A minibinder against frog destrin

Our starting design is a three-helix minibinder that rests mainly through its first and third helices against a helix and the N-terminal tail of frog destrin (actin depolymerizing factor, S homeolog).

Target sequence: MASGVRIDDCISAEFQEMKLRKSKKKVIFFCFTEDEKFITLDKEKEILVDHKGDFFQTLKSMFPEKKCCYALIDVNYSTGETLRQDLMFVMWTPDTATIKQKMLFASSKSSLKQALPGVQKQWEIQSREDLTLQQLAEKISNSKIKCLEGHNL

Starting binder sequence: VDLDEDDEEELFEFYKRIYENYNGKSSDEEKAERFARRILRLFKSSKSRDPEFAVAAIDYLLENQ

Backbone model:
């Protein structure tokens, strides 16, 4: 309700592909249209499932220092012998962003989440100091995570 | 919350736009301005810079028009 932003249909299409494990994308980002009336896919920012390199360091590098962003990430982890995958909603609202941008993102969050039904895990972050694997693990599971995105914890 | 003049103006226009989008072409500018001033006043009187306080006020005022 709050901002009244609309959600581009391309988001629902890509979300269904990721949910069904048919997408080659591990991370997608969302952005506002210039007039701020719609949220759509940021086609310039993504991480593929076959990404070469440290996933978490790459993800961190995509969070701007002075701007907010939203992302949907597919996290791989284990709490024991079994590997698990879950989609997680991420909102990056750094303290260094303008108050108007933080307001826009906070007031639009619920509309975007409604377009991602069944995504129960979320991570809202305001400081680069909190962008750590340990913090991510705490948002994924109440149980001790043994391995997260290729890192033993 | 202490806001500089530019931030205040940006938020005022942002809240006006929310009212106009919610109510459509009614375009009662005096009501949109009153809505924006109320939200801005509530946020400025808040002890926290957390935008969620303003978001809650937006939802409340739109629901109780």
């Amino acid at each position: 309700m709050a901002s009244g932003v609309r959600i581009d249909d391309c988001i629902s299409a890509e979300f269904q592909e990721m949910k069904l494990r048919k997408s080659k994308k591990k991370v997608i980002f969302f952005c506002f249209t210039e007039d701020e009336k719609f949220i759509t896919l940021d086609k310039e920012k993504e991480i593929l499932v076959d990404h070469k390199g440290d996933f978490f360091q790459t993800l961190k590098s995509m969070f701007p220092e002075k701007k907010c962003c939203y992302a949907l990430i597919d996290v791989n982890y284990s709490t024991g012998e079994t590997l698990r995958q879950d989609l997680m909603f991420v909102m990056w609202t750094p303290d260094t962003a303008t108050i108007k941008q933080k307001m826009l993102f906070a007031s639009s969050k619920s509309s975007l989440k409604q377009a991602l039904p069944g995504v129960q895990k979320q991570w809202e972050i305001q400081s680069r100091e909190d962008l750590t694997l340990q913090q991510l693990a705490e948002k994924i599971s109440n149980s001790k995570i043994k391995c997260l995105e290729g890192h033993n914890l | 919350v202490d806001l500089d003049e530019d931030d205040e103006e940006e938020l005022f226009e942002f809240y006006k736009r929310i009212y106009e989008n919610y109510n459509g072409k009614s375009s009662d500018e005096e009501k949109a301005e009153r809505f924006a001033r109320r939200i801005l006043r509530l946020f400025k009187s808040s002890k926290s810079r957390d935008p969620e306080f303003a978001v809650a006020a937006i939802d409340y005022l739109l629901e109780n028009q």

On the target helix, Met103 is surrounded by the binder's Leu11, Phe14, Tyr15, Phe43, Pro51 and Ala54. The binder's Ile18, Tyr22, Ile58 and Asp59 meet the tail. Every structure here, and every gain, loss or lack of change, is estimated by computation rather than measured. Each mutant is made from and compared with the current lead, the best design so far.

Does Tyr22Arg hurt or help predicted binding? Neither. In the binder's first helix, tyrosine lies against target Met1. Arginine also touches target Ala2 and Gly4 and hydrogen-bonds to the backbones of Met1 and Ala2, while binder Asn21 picks up target Ser3 and Gly4. The added contacts bring no clear benefit, so tyrosine stays.

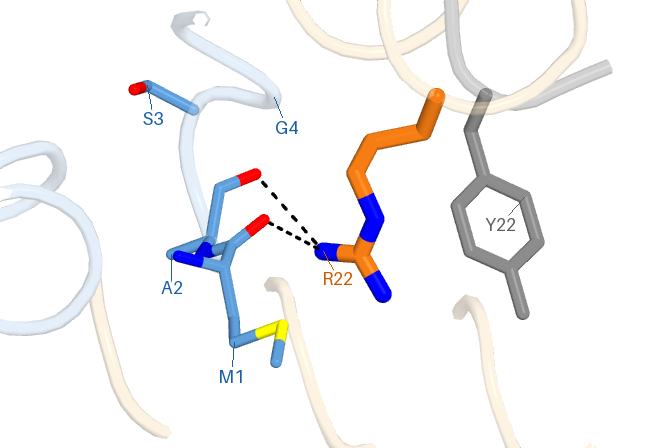
Tyr22Arg, with the old side chain gray, the new one orange, and target Met1 through Gly4 blue. Here and below, any dashes link polar atoms that lie close in one sampled model; only those that persist from model to model count as bonds in the text.

Is predicted binding lost with Leu11Thr? Yes, it declines steeply. Leucine, in the first helix, nestles against target Ile99, Lys100 and Met103. The mutant cannot be placed reliably, perhaps because threonine is too short and polar for this greasy patch.

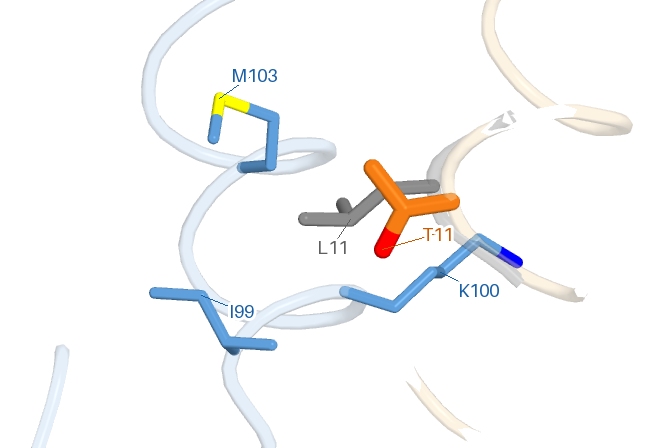
Leu11Thr, overlaid on the lead's pose, with target Ile99, Lys100 and Met103.

What is your verdict on Glu63Ala: a help, a hindrance, or neither? A large predicted hindrance. This third-helix glutamate only grazes target Met1, yet without it the binder's placement becomes uncertain. The contacts do not explain why.

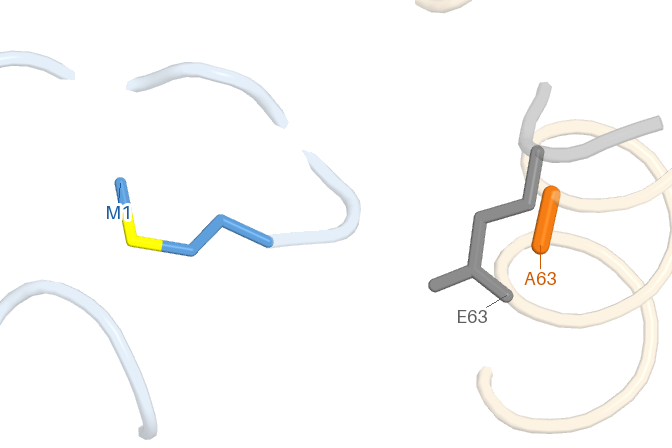
Glu63Ala beside target Met1.

Do Phe14His and Arg17Lys together affect binding? They seem to: predicted binding weakens greatly. In the lead's first helix, Phe14 covers target Lys100, Met103 and Leu104, and Arg17 forms a salt bridge with target Glu36. No dependable pose emerges. Histidine's polarity or lysine's shorter reach could be responsible.

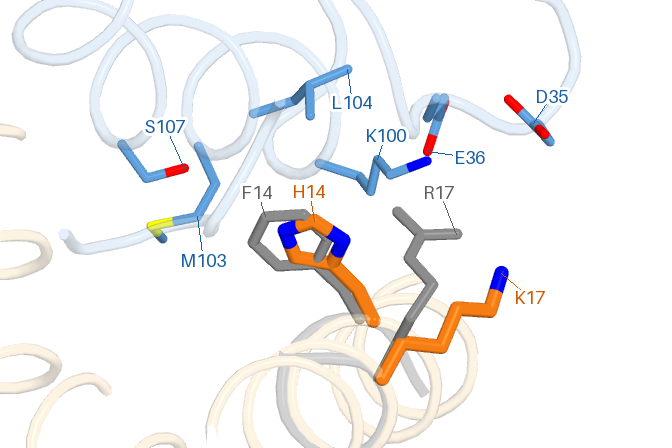
Phe14His and Arg17Lys, overlaid on the lead's pose, with target Glu36, Lys100, Met103 and Leu104.

Does Arg49Leu help or hurt? It hurts predicted binding badly. This loop arginine hardly reaches target Ile99, whereas leucine contacts both Ile99 and Met103. Other contacts appear too, but binder Asp7 leaves target Ile99 and binder Arg17 loses its salt bridge. The rearrangement may cost more than the new packing returns.

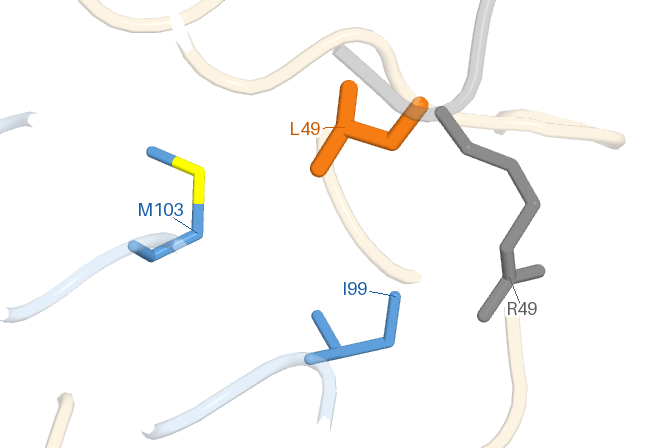
Arg49Leu with target Ile99 and Met103.

Do we lose binding with Leu11Ala? Yes, the predicted loss is large, and the pose is uncertain. Alanine is nonpolar, but its methyl group probably cannot span target Ile99, Lys100 and Met103 as leucine does. Size seems to matter here.

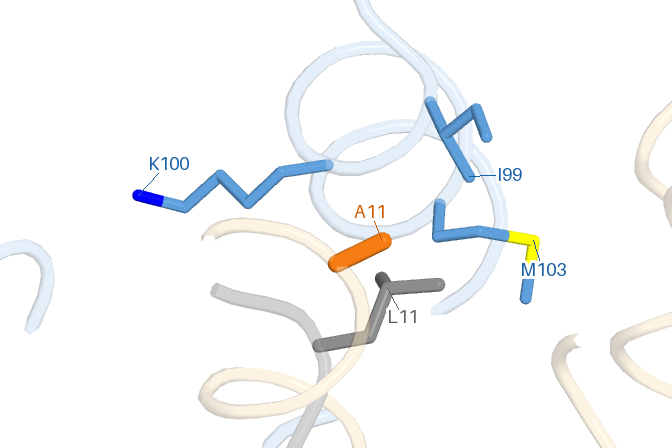
Leu11Ala with target Ile99, Lys100 and Met103.

How would you judge Pro51Leu? A severe hindrance to modelled binding. Proline, early in the third helix, fits against target Lys102, Met103 and Ala106. Leucine yields no trustworthy placement, so being hydrophobic is apparently not enough at this position.

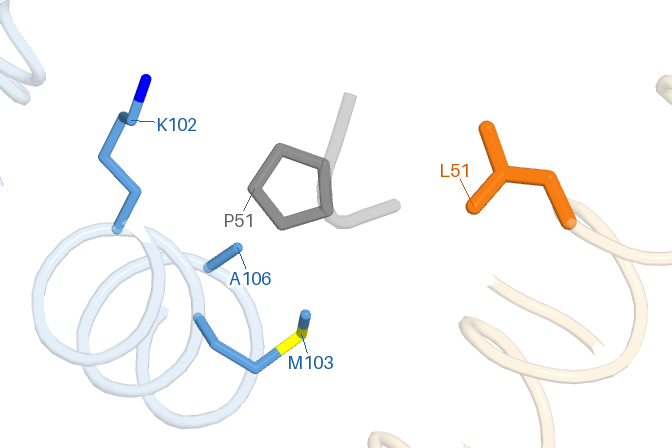
Pro51Leu, overlaid on the lead's pose, with target Lys102, Met103 and Ala106.

Does Pro51Trp affect predicted binding? It doesn't appear to. Tryptophan keeps proline's partners and adds target Ile99, which binder Leu3 now touches too. Bulk or loss of proline's rigidity alone therefore cannot explain the leucine result; perhaps a ring lies better on this surface. The current lead keeps proline.

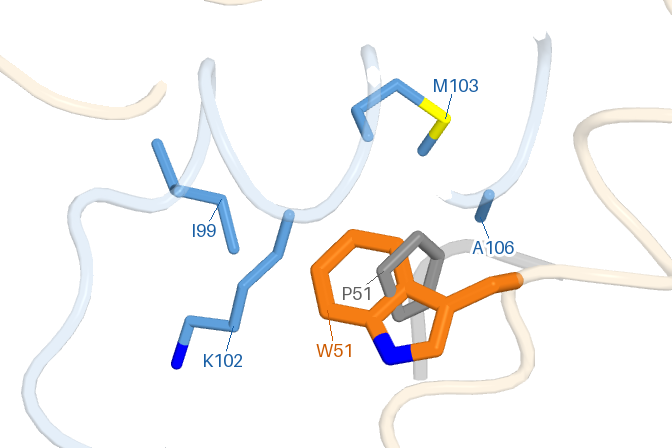
Pro51Trp with target Ile99, Lys102, Met103 and Ala106.

Do Asn21Leu and Ile58Leu hurt or help? Together they hurt predicted binding greatly. In the lead, first-helix Asn21 brushes target Ser3, and third-helix Ile58 rests on target Ala2. Losing a polar group or moving a side-chain branch might unsettle the tail, but no reliable pose tells us which.

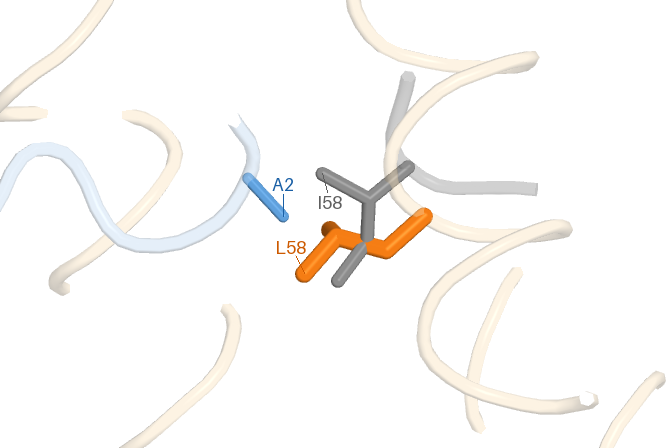
Ile58Leu beside target Ala2.

Is binding lost with Arg17Asn plus Val55Tyr? Yes, it is expected to fall sharply, with the placement left in doubt. Asparagine cannot keep the salt bridge to target Glu36, and tyrosine may crowd the spot where the third-helix valine meets target Ala106 and Ser107. Either could matter.

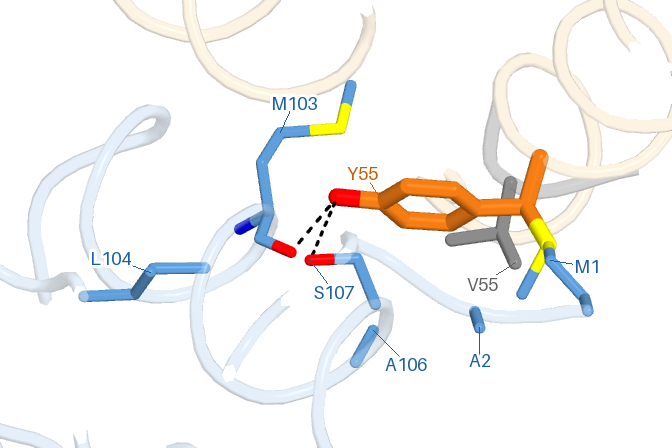
Val55Tyr with target Met1, Ala2, Met103, Leu104, Ala106 and Ser107.

Would you call Ile58Tyr a help, a hindrance, or neither? A major predicted hindrance. Isoleucine sits against target Ala2, where a large aromatic ring may not fit, although the mutant gives no firm pose to check.

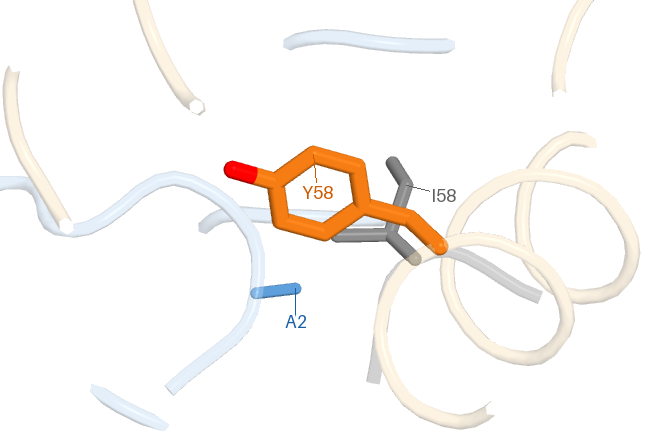
Ile58Tyr, overlaid on the lead's pose, with target Ala2.

Do Glu10Gln and Leu11Arg make a difference? They seem to: modelled binding is far weaker, and the pose is unresolved. Both original first-helix residues touch target Lys100. Removing a negative charge and adding a positive one beside that lysine is plausibly unfavorable, as is putting a charge into leucine's nonpolar seat.

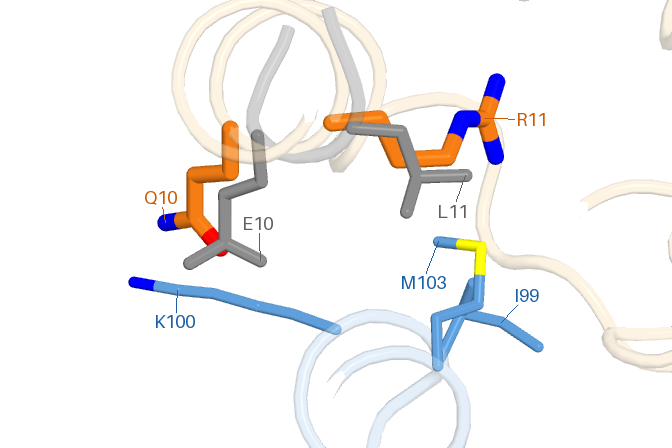
Glu10Gln and Leu11Arg with target Ile99, Lys100 and Met103.

Does Asn21Arg hurt or help? It helps predicted binding. Where asparagine only skims target Ser3, arginine hydrogen-bonds to that residue's backbone and lies against target Gly4. Binder Tyr22 also gains hydrogen bonds to the backbones of target Met1 and Ala2, plus contact with Gly4. A long hydrogen-bond donor seems to suit the tail's exposed backbone. This mutant becomes the current lead.

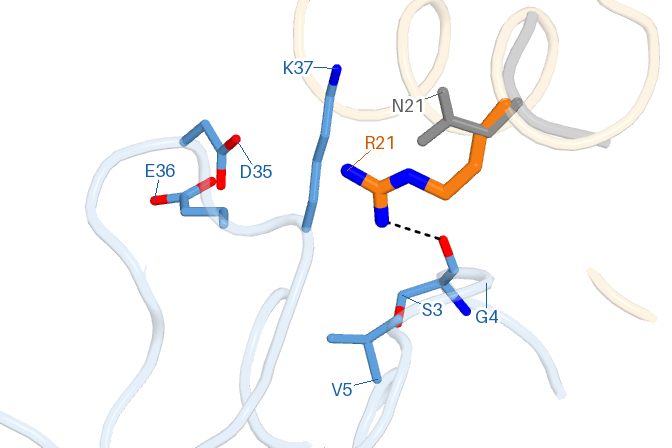
Asn21Arg with target Ser3 through Val5 and Asp35 through Lys37.

Is predicted binding lost with Ile18Leu? Yes, it drops steeply. The first-helix isoleucine rests against target Ser3, and its isomer produces no convincing complex. Since the two are equal in size, the position of the branch may be what counts.

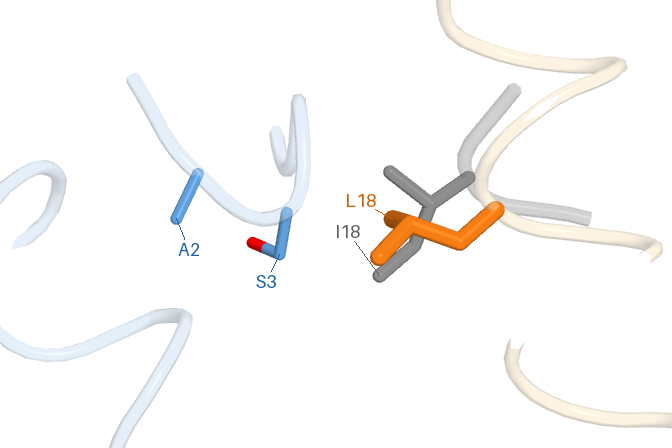
Ile18Leu with target Ala2 and Ser3.

Your verdict on Phe14Leu with Tyr15Gln? A large predicted hindrance, with no settled pose. Both first-helix rings contact target Met103, and binder Phe14 also meets target Leu104. Aromatic rings pack well around methionine, so losing them could be costly, but we cannot divide the blame.

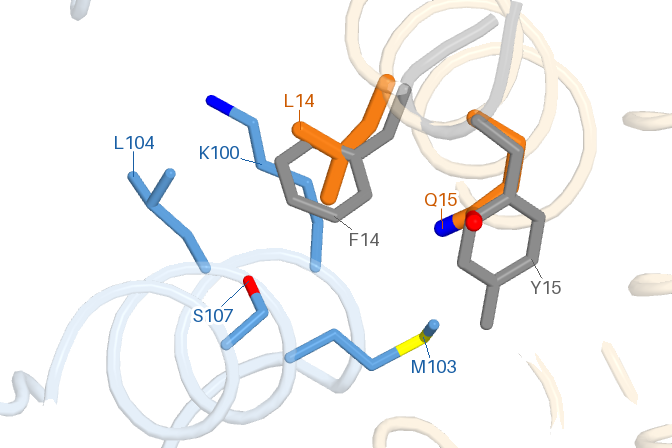
Phe14Leu and Tyr15Gln with target Lys100, Met103, Leu104 and Ser107.

Do Asp7Glu and Glu52Ala affect binding? They seem to: predicted binding improves. The longer Glu7, in the binder's first helix, still touches target Ile99. In its third helix, Glu52 has a salt bridge to target Lys109 but sits near the like-charged target Glu124; alanine makes no lasting contact. Relief of that repulsion or a better fit at position 7 may explain the gain. Both edits join the current lead.

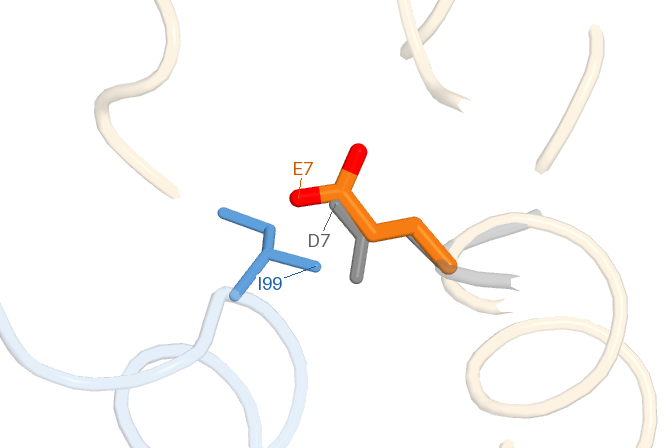
Asp7Glu beside target Ile99.

Do Phe14Thr and Arg21His help or hurt? They hurt modelled binding severely and leave the placement uncertain. Threonine probably covers target Met103 and Leu104 poorly, while histidine may fall short of target Ser3, Gly4 and Lys37, all of which arginine now reaches.

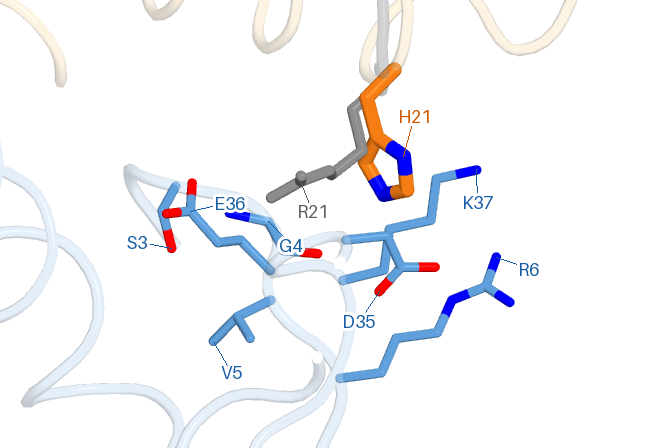
Arg21His, overlaid on the lead's pose, with target Ser3 through Arg6 and Asp35 through Lys37.

Do we lose binding with Leu11Met and Arg21Ile? Yes, a large decline is predicted, without a credible pose. Flexible methionine may fit target Ile99, Lys100 and Met103 less snugly, and isoleucine's side chain cannot hydrogen-bond to target Ser3. Their effects cannot be separated.

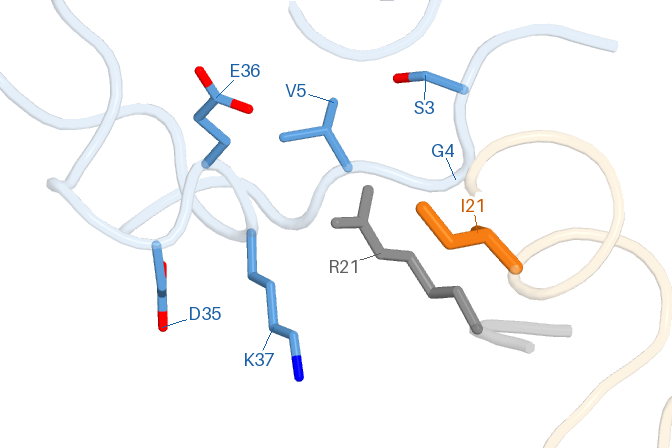
Arg21Ile with target Ser3 through Val5 and Asp35 through Lys37.

Is Arg21Asn a help, a hindrance, or neither? A hindrance to predicted binding. Asparagine again just brushes target Ser3, and binder Tyr22 loses its hydrogen bonds, now to the backbones of target Met1 and Gly4, along with its packing against Gly4. This reversal suggests that arginine both holds the tail and helps its neighbor do so. Arginine stays.

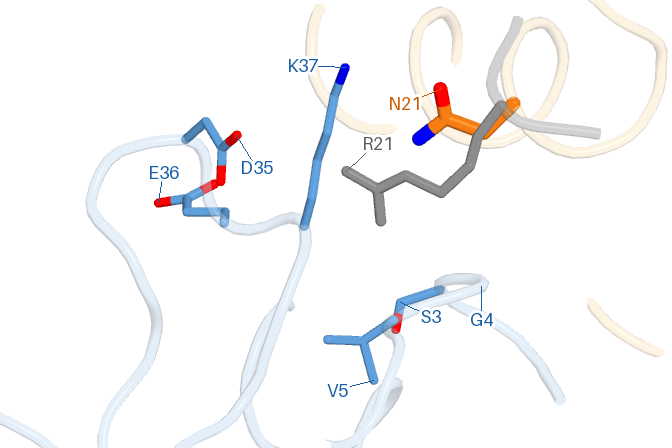
Arg21Asn with target Ser3 through Val5 and Asp35 through Lys37.

The best design overall carries Asp7Glu, Asn21Arg and Glu52Ala. It is predicted to bind far better than the start, with a confidently modelled interface.

Final binder sequence: VDLDEDEEEELFEFYKRIYERYNGKSSDEEKAERFARRILRLFKSSKSRDPAFAVAAIDYLLENQ

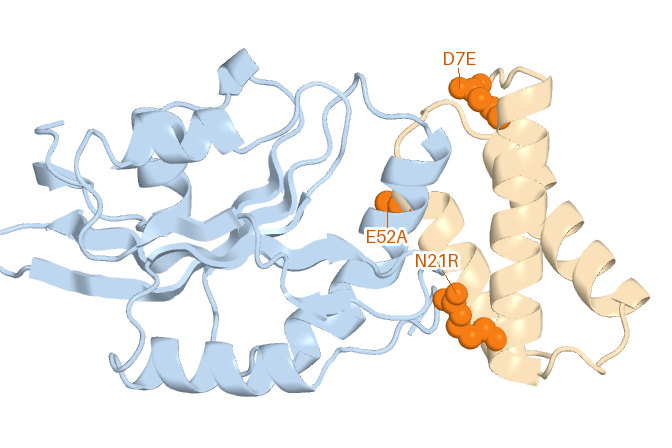
The whole final complex, with the target pale blue, the binder pale orange and the changed side chains as orange spheres.

So what does this target want? The predictions favor a close-fitting nonpolar surface around its Ile99, Met103 and Leu104: leucine at binder position 11, aromatic rings at 14, 15 and 43, proline or tryptophan at 51, and compact residues at 54 and 55. At the target's tail, they favor backbone hydrogen bonds from binder Arg21, Tyr22 and Asp59, with isoleucines at 18 and 58. Around the rim, they favor keeping binder Arg17 paired with target Glu36, and adopting binder Glu7 and Ala52 together.

They argue against shrinking binder Leu11, putting leucine at 18 or 51 or tyrosine at 58, and assuming that binder Arg49 and Glu63 are free to change because they scarcely touch the target. Extra contacts alone do not ensure better predicted binding; shape and chemistry appear to have to suit each patch.